The target is the antirestriction protein from Enterobacterales.

Target sequence: MALVHQSDGGFFVCPQTEKTYRVEVHSNYYRGEMSAQALGMTVSLYALCVLAESGHDFIIESYHRLRDFAVRHPEWAAIGGAID

Starting nanobody, numbered sequentially along the chain: DVQLVESGGGLVQPGGSLRLSCAASGRTHSTYSRGWFRQAPGKAREFVVAIWRHGFTIDAVSLEGRFTISRDNAKNTVYLQINSLRPEDTAVYYCASDSTGRFGFIVDSEFWEYWGQGTLVTVSS

Here is the predicted structure of the unmutated complex.
């Protein structure tokens, strides 16, 4: 497992594996497959979203920085669909 | 503290199905995720499937969709439905629970907080 630091100050955690994972999200009906890296970005975005309920500007900014990075990822269709 | 008890293991034939249960007790209101891992003799503990309280499920694609997690919140219980059983599915199956919110580590057994004692599934003809 590794912490991956973004050049713009964002971060996420991902498993260090070539395995791929199927993700299903009941609330928005998303179903898809992701690499370990895409899964790490997805779960990190959800973690930041939950923590952002505190209203803390640092957490809110961290969420947006990671999201900005994630939209450029080759698997954005999967990541964006899961977090939508 | 959370206590987890697995049940439902046993001997099954290849091609069969089995449903495992994992009942949780104790301070379960802060539980964020529940999951299933397995460990065959001489092998590392392997991620099977997990569910978050926000309605996400994650499973390993290599297991070909044969493993499905479901949850009964009223009973604080999660289930593992195993279909199309194969001899390589023989293992001790462990359920796990986490309240720390370390979501990026969900597929890594090292970072889960509470574990059951396991239930043995043996697949042989």
């Amino acid at each position: 497992m590794a912490l991956v630091h973004q050049s713009d100050g964002g971060f996420f955690v991902c498993p260090q594996t070539e395995k791929t994972y199927r993700v299903e999200v009941h609330s928005n009906y998303y179903r898809g497959e992701m690499s370990a890296q895409a899964l790490g970005m997805t779960v990190s975005l959800y973690a930041l979203c939950v923590l952002a309920e505190s209203g803390h500007d640092f957490i809110i900014e961290s969420y947006h920085r990671l999201r900005d990075f994630a939209v450029r990822h080759p698997e954005w269709a999967a990541i964006g669909g899961a977090i939508d | 503290d959370v206590q987890l008890v697995e049940s439902g293991g046993g001997l099954v034939q290849p091609g069969g199905s089995l449903r495992l249960s994992c009942a949780a007790s104790g301070r379960t209101h802060s539980t964020y995720s529940r999951g299933w891992f397995r460990q065959a003799p001489g092998k590392a503990r392997e991620f099977v499937v997990a569910i978050w309280r926000h309605g996400f499920t994650i499973d390993a694609v290599s297991l070909e969709g044969r493993f499905t997690i479901s949850r009964d919140n009223a009973k604080n219980t999660v289930y593992l439905q195993i279909n199309s059983l194969r001899p390589e599915d023989t293992a001790v199956y462990y359920c796990a629970s986490d309240s720390t919110g370390r979501f990026g580590f969900i597929v890594d057994s090292e970072f889960w907080e509470y574990w059951g004692q396991g239930t043995l599934v043996t697949v042989s003809s």

All structures and binding outcomes described here are computational predictions, and none has been measured.

The first mutant replaces I with P at binder position 58, a CDR2 residue that rests against target Y21 and L39. The replacement is predicted to weaken binding greatly, and no reliable complex is obtained. Proline probably both removes hydrophobic contact and distorts a segment that pairs with a target strand.

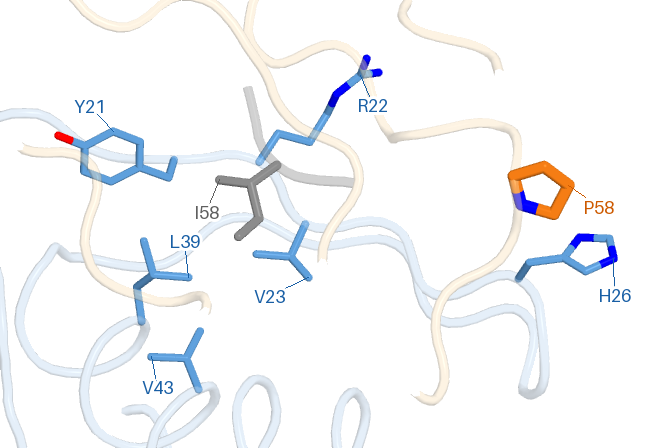
I to P at position 58, overlaid on the earlier pose, with the old side chain gray, the new one orange and target residues including Y21 and L39 blue. Throughout, dashed lines are the polar contacts of just the one model drawn; some don't hold up in repeat predictions, and the text doesn't count them.

G to R at position 101 alters a CDR3 residue with no persistent target contact. It is predicted to be beneficial, and this mutant becomes the current lead. R101 makes no persistent contact either, but binder F105 leaves target V13 and gains L39 and V43, suggesting an indirect effect on loop conformation.

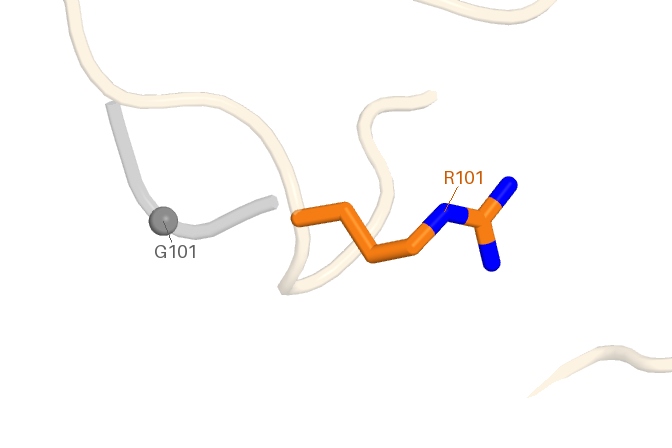
G to R at position 101, with the earlier binder overlaid on the new pose and no target residue close enough to draw.

The next mutant combines I to L at position 58 with D to F at position 108, where the original residues touch target Y21 and L39, and target M1, respectively. The pair is predicted to be strongly deleterious. L58 contacts target V23 instead, while F108 keeps target M1 and adds P15. The altered packing at 58 may be responsible, although neither replacement is isolated.

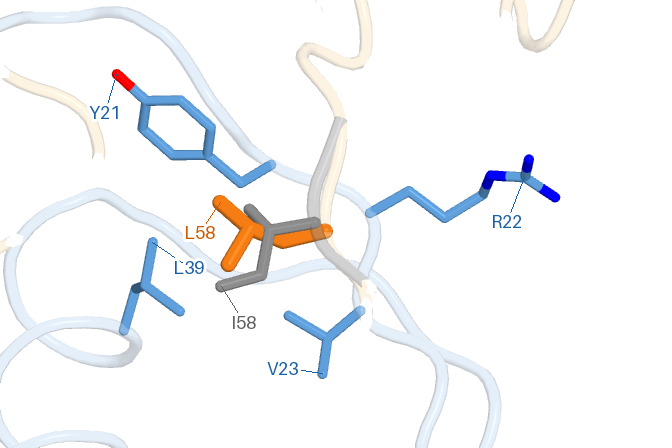
I to L at position 58, beside target Y21, V23 and L39.

D to E at position 108 lengthens the acidic residue lying against target M1. The predicted effect is neutral, and the lead is unchanged. E108 hydrogen bonds to the backbone of target M1 and A2 and reaches P15, but these added contacts bring no evident advantage.

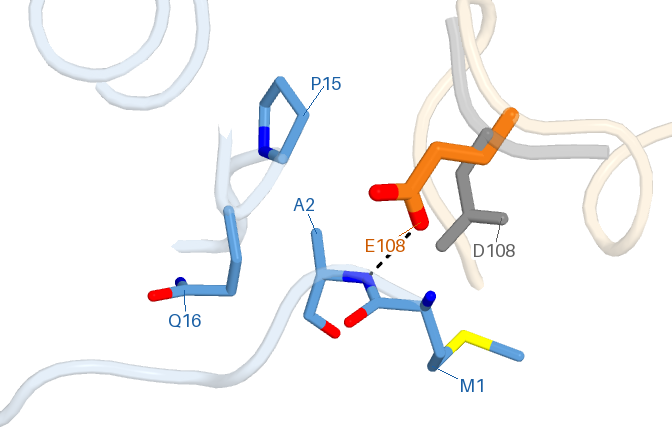
D to E at position 108, near target M1, A2 and P15.

A triple mutant carries T to L at position 57, I to R at position 58 and D to T at position 59. In the lead, T57 hydrogen bonds to target E24 and H26, I58 touches target Y21 and L39, and D59 forms a backbone hydrogen bond and a salt bridge with target R22. Binding is predicted to weaken sharply. The binder cannot be placed reliably, plausibly because arginine brings charge into a hydrophobic site, though the other replacements may contribute.

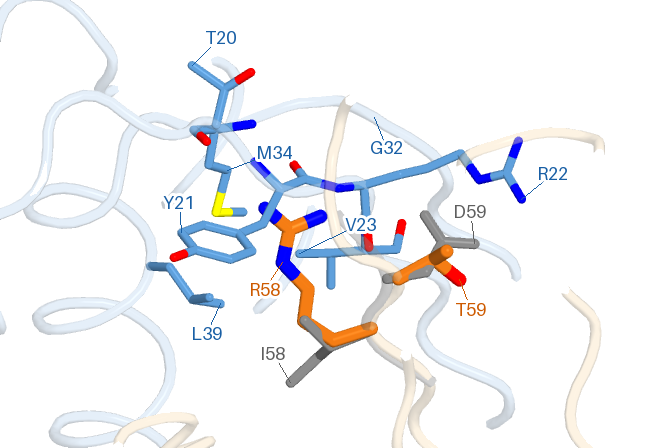
I to R at position 58 and D to T at position 59, overlaid on the earlier pose near target Y21, R22 and L39.

W to G at position 52 and F to G at position 105 are made together. Binder W52 contacts target V43 and Y46, and binder F105 contacts target P15, L39, G40 and V43. This mutant is predicted to be deleterious. G52 has no stable partner, G105 only grazes target V13, and binder G55 loses its backbone bond to target H26. New contacts elsewhere apparently cannot make up for the missing aromatic rings.

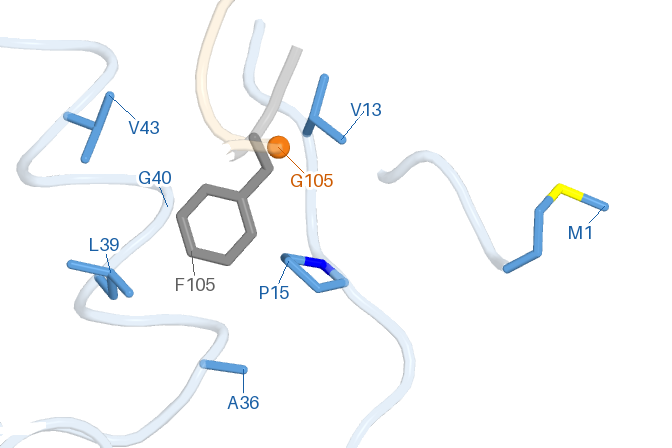
F to G at position 105, with target V13, P15, L39 and V43.

I to G at position 58 removes the side chain that meets target Y21 and L39. A large loss of binding is predicted, with no dependable pose. Since glycine lacks proline's backbone restriction, the isoleucine side chain itself appears to matter.

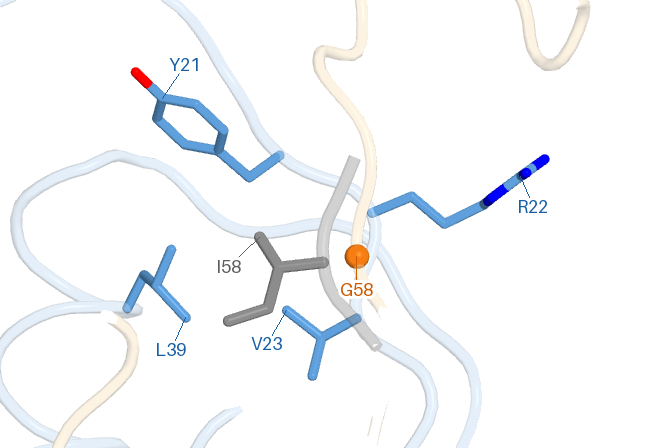
I to G at position 58, overlaid on the earlier pose beside target Y21 and L39.

F to K at position 56 is paired with G to Y at position 104. Binder F56 lies against target V23, V25, T42 and Y46, whereas binder G104 only brushes target V13. The combination is predicted to weaken binding severely and yields no credible complex. Lysine may suit the largely nonpolar patch poorly, or tyrosine may crowd CDR3.

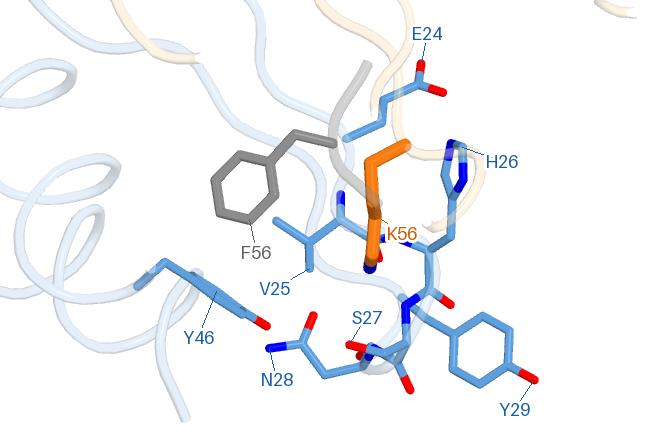
F to K at position 56, overlaid on the earlier pose near target V25 and Y46.

Another mutant joins D to T at position 59 with D to E at position 108, changing the residues that engage target R22 and M1, respectively. It is predicted to strengthen binding, and both replacements enter the current lead. T59 keeps the backbone bond to target R22 without the salt bridge, and E108 touches target M1 and P15. Because E108 alone is predicted to be neutral, the gain seems to need T59, perhaps because threonine favors a strand conformation.

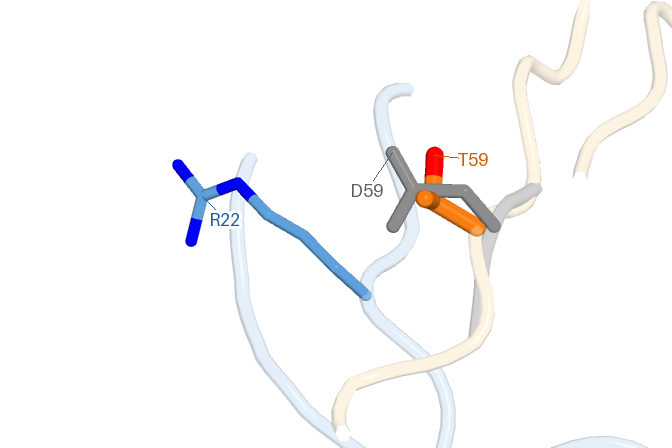
D to T at position 59, beside target R22.

I to V at position 58, V to I at position 107 and E to F at position 110 are introduced together. Binder I58 touches target Y21 and L39, binder V107 touches target P15 and Y21, and binder E110 has no lasting contact. The set is predicted to be deleterious. I107 keeps the same partners and F110 gains none, but V58 no longer reaches target L39, a possible cause.

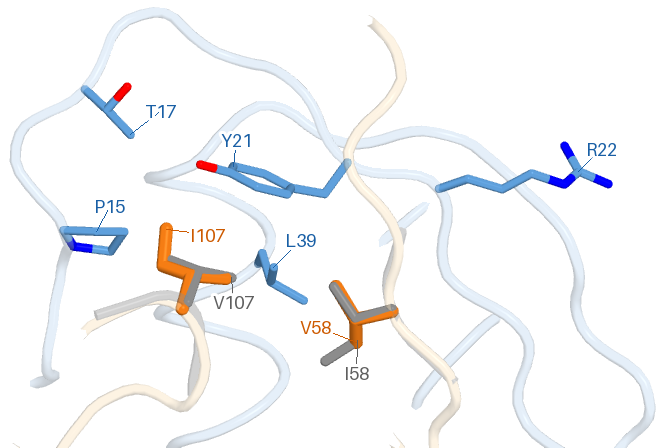
I to V at position 58 and V to I at position 107, with target P15, Y21 and L39.

The following mutant has G to D at position 55, V to P at position 107 and E to K at position 110. Beforehand, binder G55 shares a backbone bond with target H26, V107 meets target P15 and Y21, and E110 lacks a steady partner. These replacements are predicted to be beneficial, and all are carried forward. D55 keeps the backbone bond and adds hydrogen bonds to target H26 and S27, P107 also reaches target L39, and K110 skims target M1. The added polar and nonpolar contacts could both contribute, despite loss of the salt bridge between binder E46 and target K19.

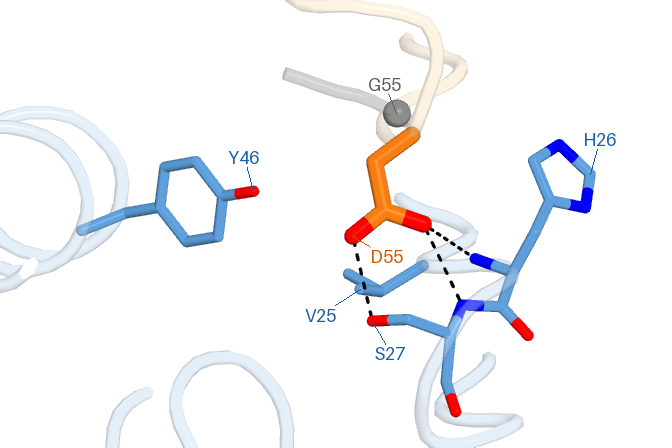
G to D at position 55, near target H26 and S27.

F to Y at position 105 adds a hydroxyl to a ring that now contacts target V43. This is predicted to weaken binding. Y105 lies against target P15 and L39 instead, and binder P107 loses target P15. The polar hydroxyl may push the ring out of its nonpolar site and disturb its neighbor.

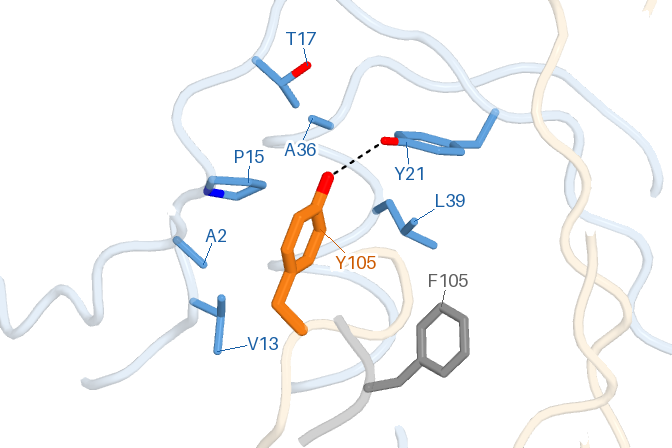
F to Y at position 105, with target P15, Y21 and L39.

P to E at position 107 changes the residue seated against target P15, Y21 and L39. The replacement is predicted to be deleterious. E107 forms a salt bridge with target K19 and a hydrogen bond with target Y21, but gives up P15 and L39, and binder F47 loses target Y21. Nonpolar packing seems more valuable here than the new polar bonds.

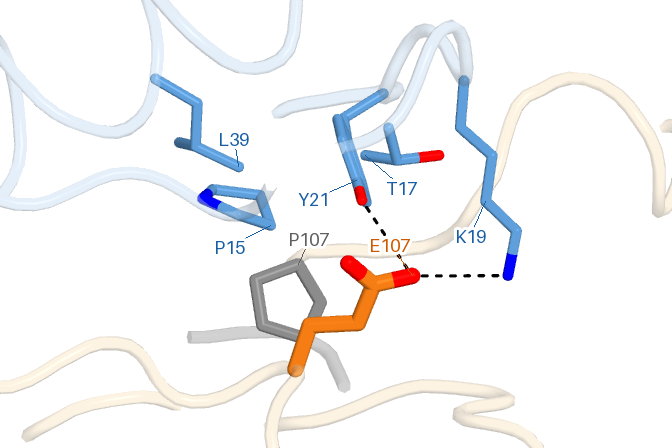
P to E at position 107, with target P15, K19, Y21 and L39.

W to P at position 52, F to R at position 56 and F to T at position 111 are then combined. Binder W52 covers target V43 and Y46, F56 covers target V23, V25 and Y46, and F111 touches target A2. Predicted binding is much weaker, and no trustworthy pose emerges. Loss of aromatic packing is a likely cause, though it cannot be assigned to one position.

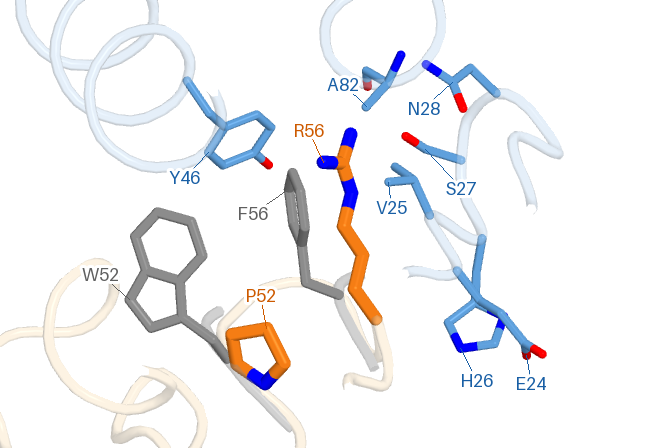
F to R at position 56 and W to P at position 52, overlaid on the earlier pose near target V25 and Y46.

A further mutant carries T to S at position 57, F to I at position 105 and F to T at position 111. Binder T57 bonds to target E24 and H26, while the phenylalanines touch target V43 and A2, respectively. It is predicted to weaken binding. S57 retains only the backbone bond to target E24, and neither I105 nor T111 holds a contact, suggesting that the smaller side chains fall short of the target.

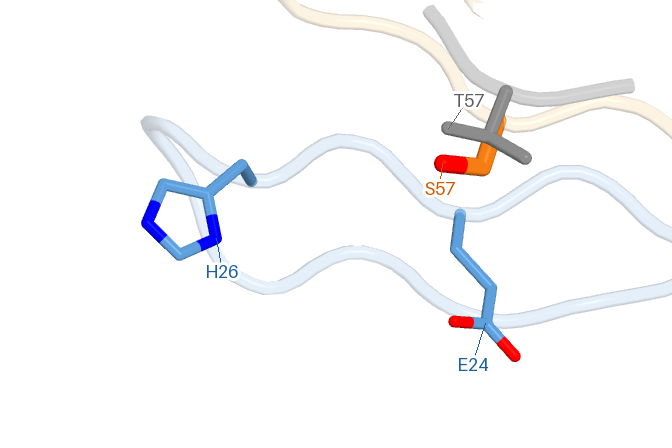
T to S at position 57, beside target E24 and H26.

F to P at position 56 and T to G at position 57 alter neighbors that respectively contact target V23, V25 and Y46 and bond to target E24 and H26. The pair is predicted to be highly deleterious. P56 keeps only target Y46, and G57 scarcely reaches target V25. The binder shifts, with its T59 now bonding to the backbone of target E24 and its D55 losing target H26, which suggests that the strand pairing has slipped.

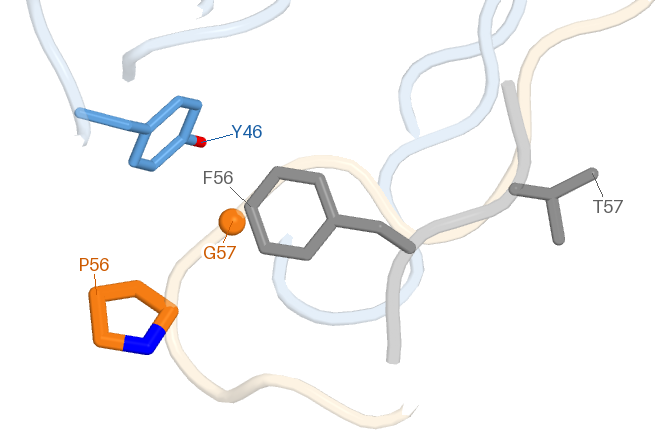
F to P at position 56 and T to G at position 57 near target Y46, with the earlier binder overlaid on the new pose.

I to Y at position 58 enlarges the residue facing target Y21 and L39. Binding is predicted to weaken. Y58 keeps both partners and adds target V23, but binder W52 loses target V43 and binder R53 loses target Y46. The bulkier ring may ease CDR2 away from the target helix.

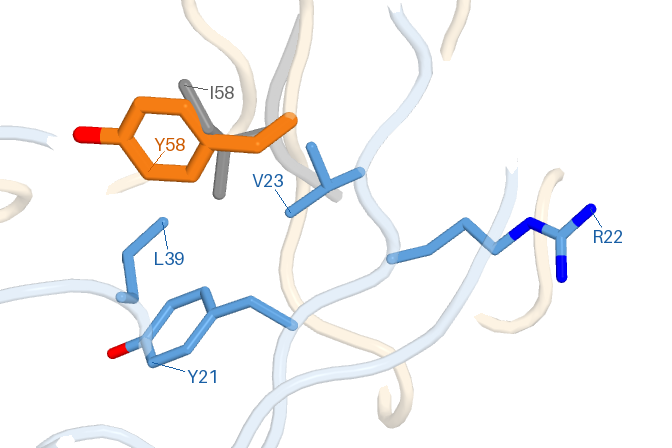
I to Y at position 58, with target Y21, V23 and L39.

D to N at position 55 removes the charge from the residue bonded to target H26 and S27. The replacement is predicted to be neutral and is not adopted. N55 preserves the backbone pairing with target H26 and the hydrogen bonds to S27, so the charge appears dispensable.

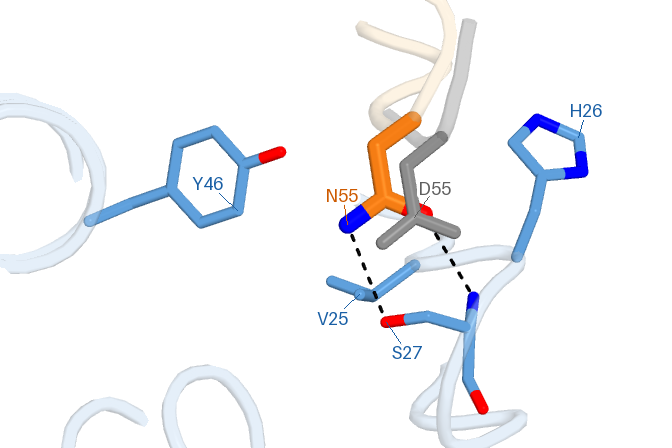
D to N at position 55, near target H26 and S27.

The best design is the current lead, which is predicted to bind much more strongly than the starting nanobody and has a confidently modelled interface. It carries G to D at position 55, D to T at position 59, G to R at position 101, V to P at position 107, D to E at position 108 and E to K at position 110.

Final sequence: DVQLVESGGGLVQPGGSLRLSCAASGRTHSTYSRGWFRQAPGKAREFVVAIWRHDFTITAVSLEGRFTISRDNAKNTVYLQINSLRPEDTAVYYCASDSTRRFGFIPESKFWEYWGQGTLVTVSS

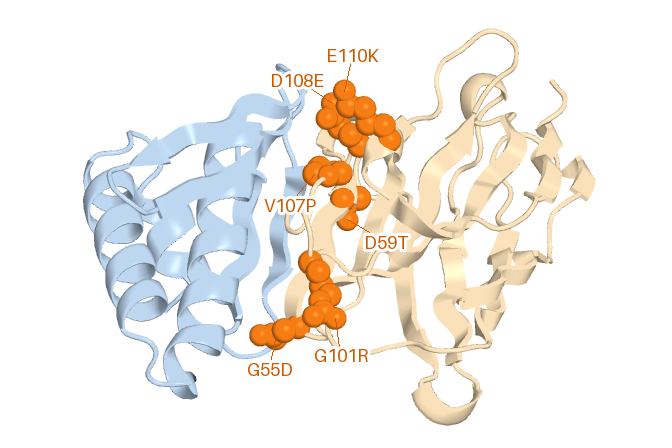
The final complex, with the target pale blue, the binder pale orange and side chains that differ from the start as orange spheres.

Overall, the predictions favor a binder whose backbone at positions 55, 57, 59 and 61 pairs with target H26, E24, R22 and T20, respectively. Threonine suits positions 57 and 59, and either D or N at position 55 can hydrogen bond to target S27. Position 58 favors isoleucine against target Y21 and L39, as every mutant altered there is predicted to bind more weakly. Aromatic binder residues W52, F56 and F105 cover the surface formed by target V23, V25, V43 and Y46. A compact nonpolar residue such as proline at position 107 fits target P15, Y21 and L39, and arginine at position 101 appears to help indirectly.

The predictions argue against proline or glycine within binder positions 56 to 58, charge at positions 56, 58 or 107, smaller residues in place of the interface aromatics, and a hydroxyl on the ring at position 105, although several of these lessons rest on combined replacements. Salt bridges to target K19 and R22 appear expendable, and extra polar bonds are not favored when they cost hydrophobic packing.